Recognition of an exposed helix on a Burkholderiaceae DUF7079 protein

A helix that mixes hydrophobic and charged side chains poses two problems for a partner: covering the nonpolar surface closely, and accommodating the polar groups that lose water in the process. A site of this kind on a DUF7079 domain-containing protein from Burkholderiaceae was the target for a 94-residue minibinder. All structures and effects described here came from computational prediction and may not reflect real binding.

Target sequence: MLDGLSQNDREFIWEVMSEFFVDTEIDYDFEARRLGNFPREVLQEIFFREVAPVCGPNFLTPVPPIWLGFDAKLVKREINDLLARRKQSVARRLLCEANILFYRFWLRDTWKAVEAALERTLAAQGAKEPR

Starting binder sequence: SALADLSGEERELLLLLLLLQFAYHYAIMAAERRRRGGEEEAEEEEKIIEALLSEAASYNDAIASLIDSIDDDDADVKDELRSYYDFGESYLSR

The target's helix opened with V90, A91, R92 and R93, continued through L94, L95, E97, A98 and N99, and reached L101, F102, F105 and W106. The binder laid its first helix along this surface, while its N-terminal loop, a later loop and its fourth helix gathered around the arginine-bearing end. Each trial mutated the template, meaning the best binder up to that point.

The first trial combined A2->G, E10->Q and E80->D, and the variant was predicted to be a far worse binder than the template. G2 kept the backbone hydrogen bond to the target's R93, and Q10 still lay against target L94. In the fourth helix, the shorter D80 retained target L95 while adding contact with target L60 and a salt bridge to target R92. The binder's H25 shifted from target L60 to P57. These contacts did not explain the loss.

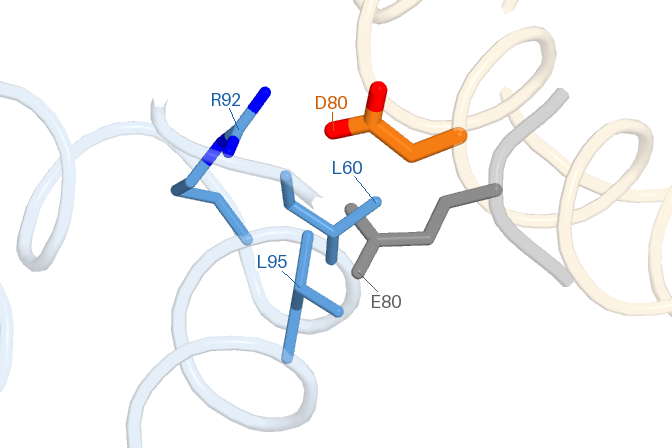
E80->D with target L60, R92 and L95, showing the old side chain in gray, the new one in orange and target residues in blue. These views use one predicted model apiece and draw its polar contacts as dashes; the text goes by what most predictions agree on, which may be fewer bonds.

Against the template, the variant carrying L6->Y, Q21->S and E80->P was predicted to be much the weaker binder. It could not be placed reliably on the target. L6 had covered target L94, Q21 had hydrogen-bonded to target N99, and E80 had rested on target L95. Serine's short reach or proline's disruption of a helix could each have contributed.

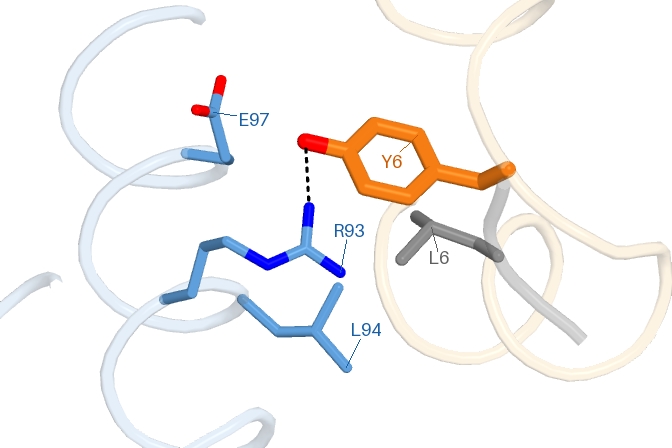
L6->Y with target R93, L94 and E97.

As a result of D73->W, predicted affinity decreased sharply. The loop aspartate had made no consistent contact, whereas tryptophan settled against the target's A91 and L94. Meanwhile the binder's I70 left target A91, its D74 lost a hydrogen bond to target S89, and its F22 parted from target W106. The large ring apparently gained its place by displacing existing interactions.

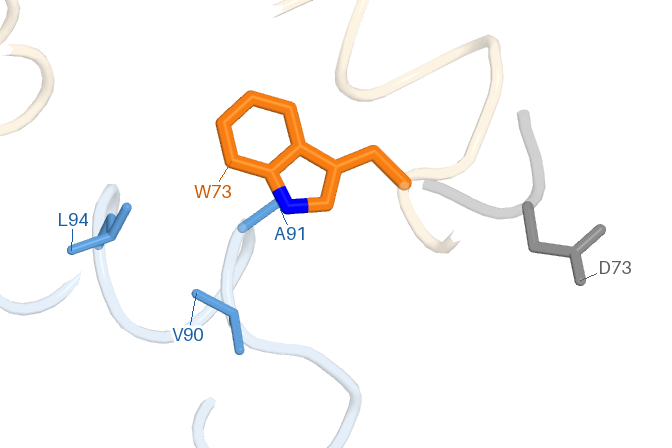
D73->W with target V90, A91 and L94, the old binder superimposed on the new pose.

The next variant, with R11->A, L14->F and Q21->L in the first helix, was expected to bind less tightly than the template. Position 11 made no lasting contact in either form. F14 reached the target's L94 but relinquished L101, and L21 lay against target N99 without being able to hydrogen-bond to it. The salt bridge from binder D5 to target R93 also disappeared, as did some aromatic packing, suggesting a poorer fit along the helix.

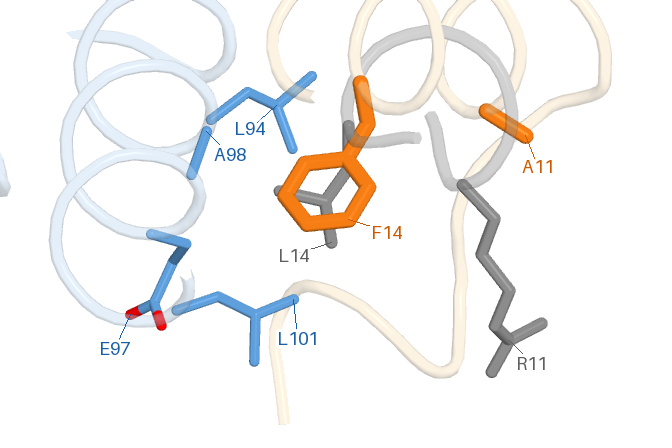
L14->F and R11->A with target L94, E97, A98 and L101.

Under D5->R, M29->K and D74->H, modelled affinity fell steeply. No dependable complex emerged. D5 had paired with the target's R93, M29 had touched target W106, and D74 had hydrogen-bonded to target S89. Removing two acids near the target's arginines, and reversing the charge of one, was a plausible cause, although the mutations were not separated.

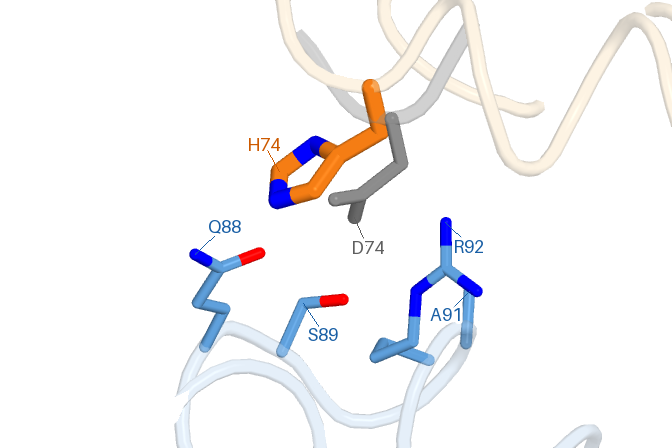
D74->H with target Q88, S89, A91 and R92.

The computed outcome of Q21->V, D76->M and V77->E was a loss of binding. V21 kept contact with the target's F102 but no longer engaged N99. In the fourth helix, M76 surrendered the salt bridge to target R92, and E77 took it over while losing valine's contact with target A91. The ion pair thus survived, but the binder's L14, L18 and F22 each lost some hydrophobic packing.

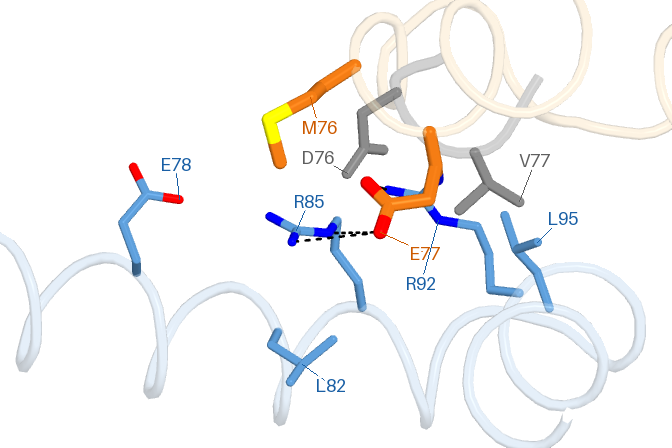
V77->E and D76->M with target E78, L82, R85, R92 and L95, the old binder superimposed on the new pose.

With A2->E, E10->I and E80->L, the design was predicted to be a far poorer binder than the template. Its position on the target was too uncertain to interpret. The original residues had met the target's R93, L94 and L95, respectively. Offering an acid to an arginine and hydrophobic groups to leucines was evidently not enough to ensure a fit.

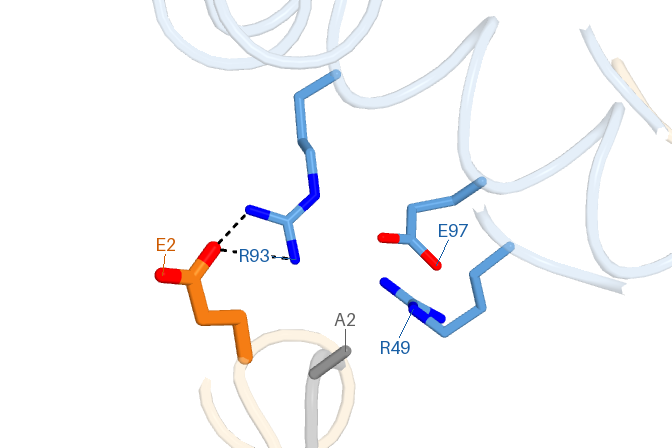
A2->E with target R49, R93 and E97.

Compared with the template, the Q21->K variant was predicted to be the stronger binder. Like glutamine, lysine hydrogen-bonded to the target's N99 and packed against N99 and F102, and the binder's D74 gained contact with target A91. The local partners were unchanged, so the reason remained uncertain. Lysine's longer hydrocarbon stem may have suited the aromatic ring while still delivering a donor to the asparagine, a combination that serine, leucine and valine lacked. This variant became the template.

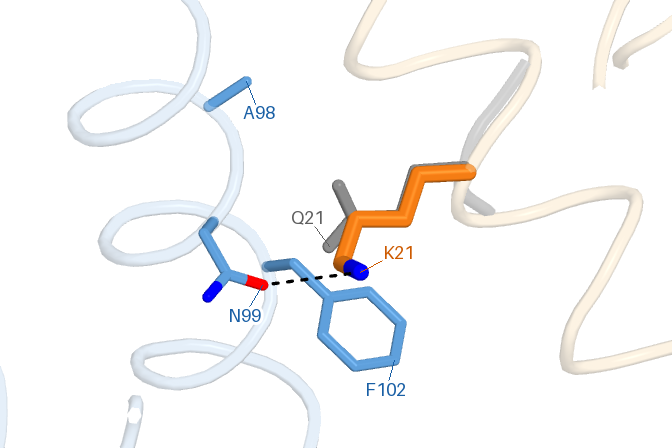
Q21->K with target A98, N99 and F102.

With A2->L, predicted affinity decreased greatly. Alanine in the N-terminal loop had made a backbone hydrogen bond to the target's R93. Leucine instead leaned on target E97, and both that hydrogen bond and the salt bridge from binder D5 to target R93 were lost. The larger side chain probably shifted the loop, showing how a residue that bonds through its backbone can still be sensitive to substitution.

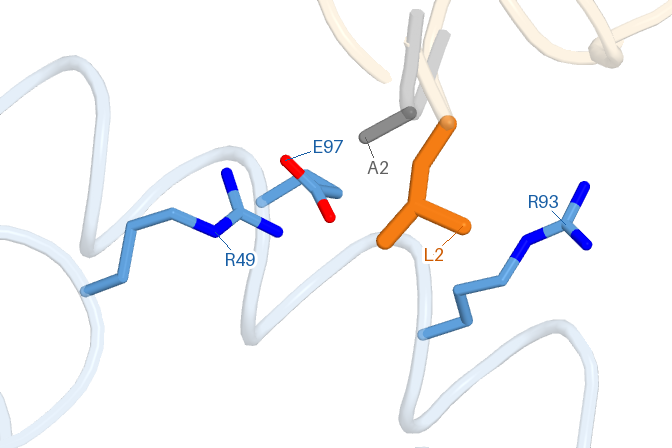
A2->L with target R49, R93 and E97.

A variant bearing L3->K, E10->Y and I28->F was expected to bind far less tightly than the template. Modelling gave it no trustworthy binding geometry. L3 had lain against the target's E97, E10 against target V90 and L94, and I28 against target P62. Lysine might have paired with the glutamate, but it would also have brought positive charge near the target's arginines, and its effect could not be separated from that of the two new rings.

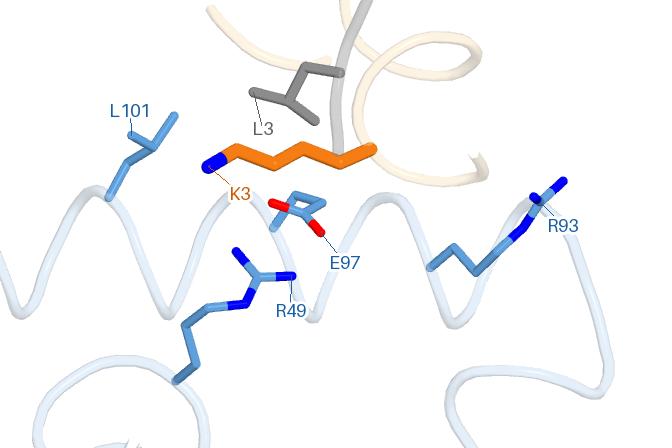
L3->K with target R49, R93, E97 and L101.

Under D73->T, computed affinity held about steady. In this template D73 made a backbone hydrogen bond to the target's R92. Threonine had no persistent contact, and the binder's D74 drew away from target A91. These interactions appeared dispensable, and the loop accepted a small polar residue where it had not accepted tryptophan. The template kept D73.

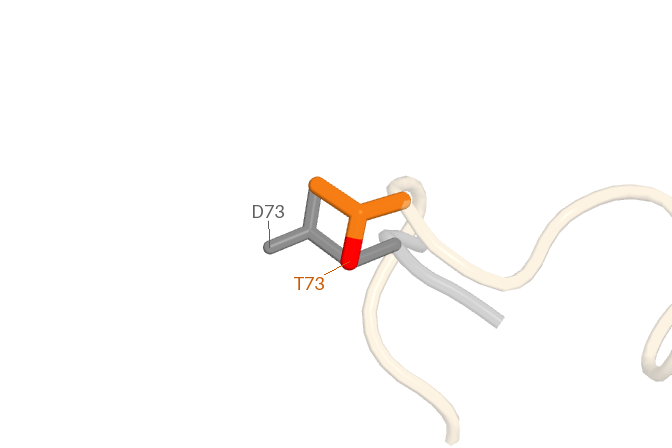
D73->T, with no target residue close enough to be drawn.

The predicted outcome of L3->I, F22->L and Y26->V was weaker binding. I3 still met the target's E97, and V26 still touched target W106. L22 kept the target's F102 and F105 but fell short of W106. Replacing two rings in the first helix with smaller aliphatic groups probably left this aromatic patch less well covered.

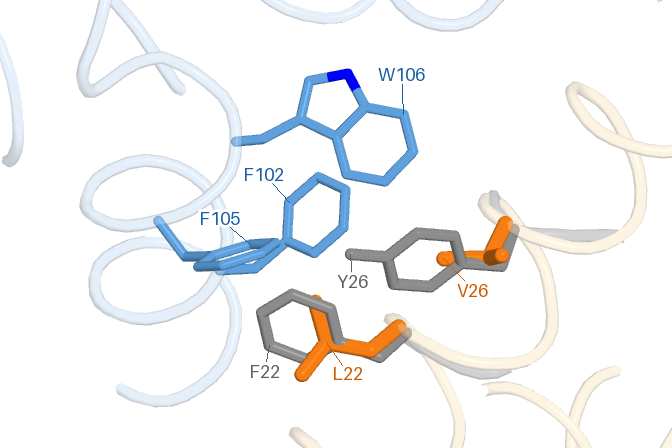
F22->L and Y26->V with target F102, F105 and W106.

The variant combining M29->R, D71->G and L92->R was predicted to be a better binder than the template. R29 lay against the target's W106 as methionine had, possibly adding the attraction between a cation and an aromatic ring. Binder positions 71 and 92 made no regular contact before or after. The binder's L66 and L81 gained target A91 and L95, respectively, while its E10 left target L94 and its L17 left target L95. No single mutation could be credited, and all three were carried forward.

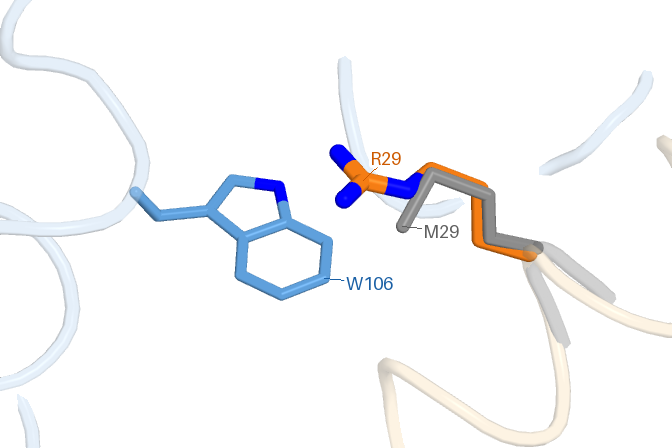
M29->R with target W106.

Relative to this template, the A2->R, D5->Q and V77->L variant was predicted to be a much weaker binder. R2 lost the backbone hydrogen bond to the target's R93 and came up against the like charge of target R49. Q5 only grazed target R93, where aspartate had formed a salt bridge. L77 preserved valine's contacts with target A91, R92 and L95, so the N-terminal changes seemed the likelier cause, although binder D74 also lost its bond to target S89.

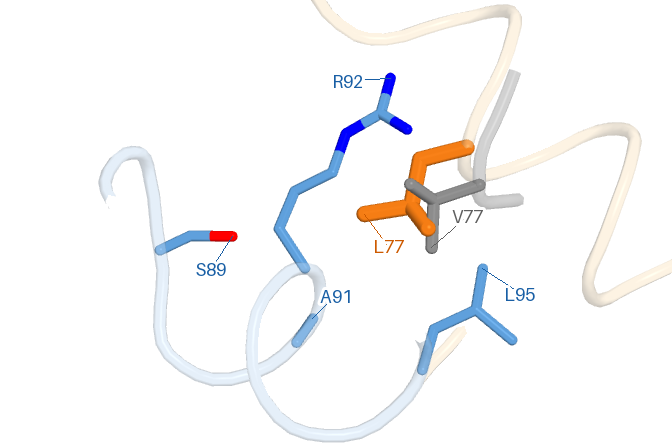
V77->L with target S89, A91, R92 and L95.

As a result of H25->E, modelled affinity decreased. Glutamate occupied the same site in the first helix, against the target's L60, F102 and W106. Elsewhere, the binder's I28, L66 and L81 lost contact with target P62, A91 and L95, respectively. Placing a carboxylate among nonpolar groups may have been costly in this template, or the binder may have settled differently.

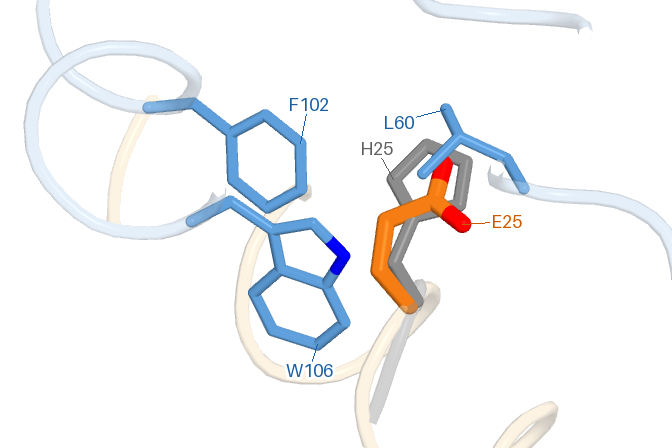
H25->E with target L60, F102 and W106.

The variant with D5->S, L6->V and L66->T was expected to bind much less tightly than the template. Each shortened side chain lost its partner: S5 the target's R93, V6 its L94, and T66 its A91. The binder's L17 and I70 also withdrew from target L94 and A91, although its E10 regained L94. The pattern suggested a general loosening around the start of the target helix.

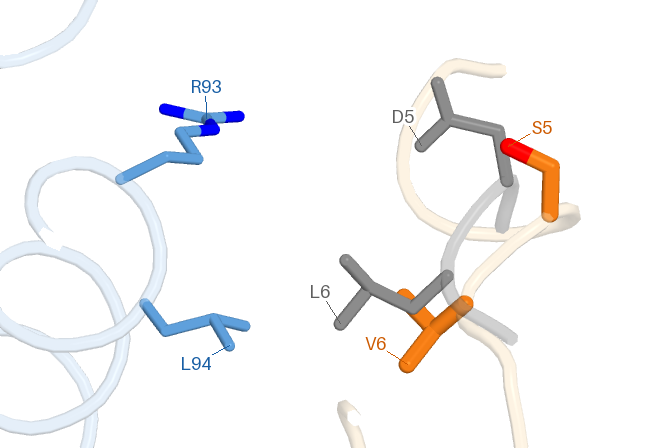
L6->V and D5->S with target R93 and L94.

Under E80->L, predicted affinity went down. Leucine kept the contact with the target's L95 and added target F59, which binder Y24 also reached. However, binder H25 left target L60, and binder L66 and L81 lost target A91 and L95. Position 80 lay near the target's polar N99, so a long side chain with a polar tip may have suited it better than a purely hydrophobic one.

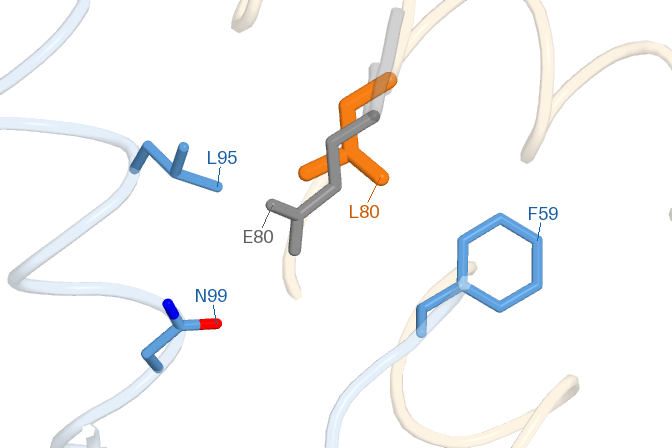
E80->L with target F59, L95 and N99.

The computed outcome of G8->D, L17->I and H25->E was a gain in binding. I17 kept the target's L94 and added A98, while E25 retained histidine's partners, target L60, F102 and W106. Position 8 remained out of steady contact, though replacing glycine may have stabilized the first helix. Since H25->E had been unfavorable alone, the other mutations either outweighed it or changed its surroundings. All three entered the template.

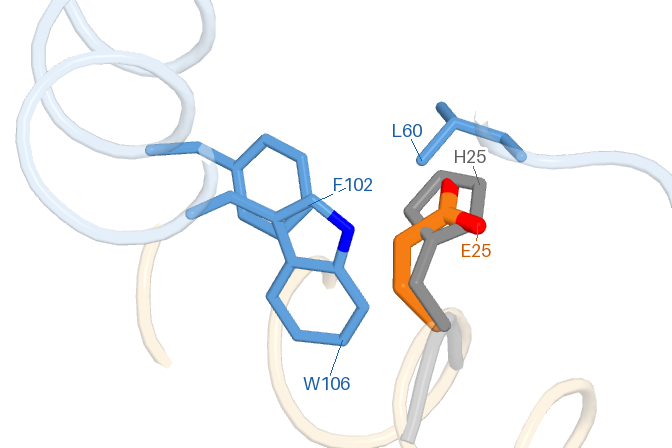
H25->E with target L60, F102 and W106.

With L14->M, E25->M and E80->Y, the design was predicted to be a far worse binder than the template. M14 lost contact with the target's E97, and M25 exchanged target L60 for P57. Y80 reached target F59 but gave up the hydrogen bond that E80 now made to target N99. The binder's I17 also left target L94. As with leucine at position 80, reaching target F59 brought no net benefit.

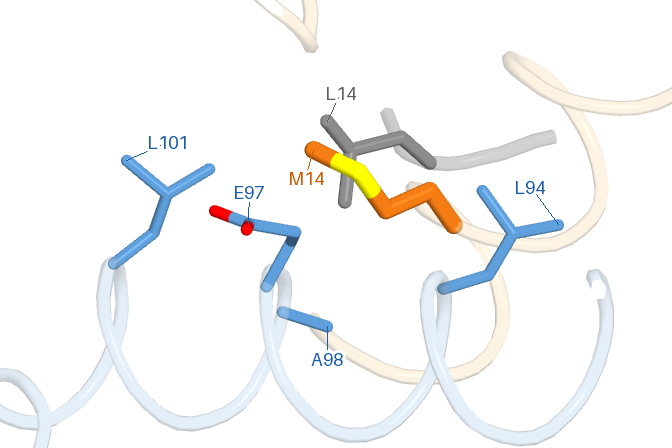
L14->M with target L94, E97, A98 and L101.

The best design overall carried G8->D, L17->I, Q21->K, H25->E, M29->R, D71->G and L92->R. It was predicted to bind far better than the starting binder, with a confidently modelled interface.

Final binder sequence: SALADLSDEERELLLLILLLKFAYEYAIRAAERRRRGGEEEAEEEEKIIEALLSEAASYNDAIASLIDSIGDDDADVKDELRSYYDFGESYRSR

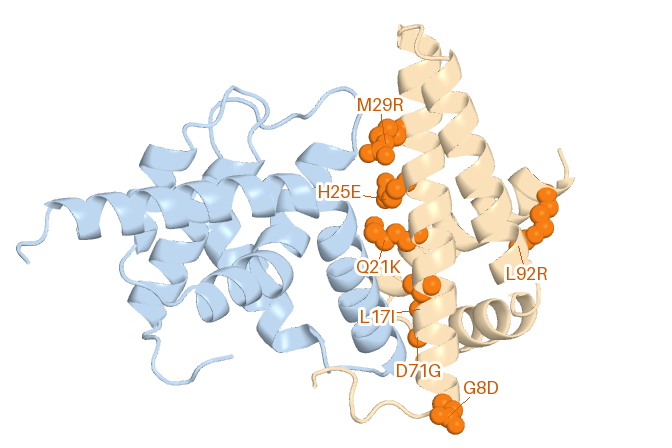
The final complex, with the target pale blue, the binder pale orange and side chains that differ from the start shown as orange spheres.

The predictions favored a binder that followed the changing chemistry of the target helix. Aliphatic residues at binder positions 6, 13, 14, 17 and 18 covered the stretch from target L94 to F102, while L66, I70 and V77 gathered around target A91. The rings of binder F22 and Y26 met the target's aromatic patch, with R29 beside target W106. Target N99 was best served by long, polar-tipped side chains, lysine at binder position 21 and glutamate at 80. The target's R92 and R93 were matched by aspartates at binder positions 5, 74 and 76, with a small alanine at position 2.

The predictions disfavored bulk at binder positions 2 and 73 and leucine at 80, each tested alone. Evidence from combined mutations also argued against losing the acid at position 5, adding positive charge to the N-terminal loop, and shrinking the side chains that covered target L94 or the aromatic patch. Glutamate at binder position 25 was favored only in combination. Added hydrophobic contact was best avoided wherever it displaced the polar pairings or packing already in place.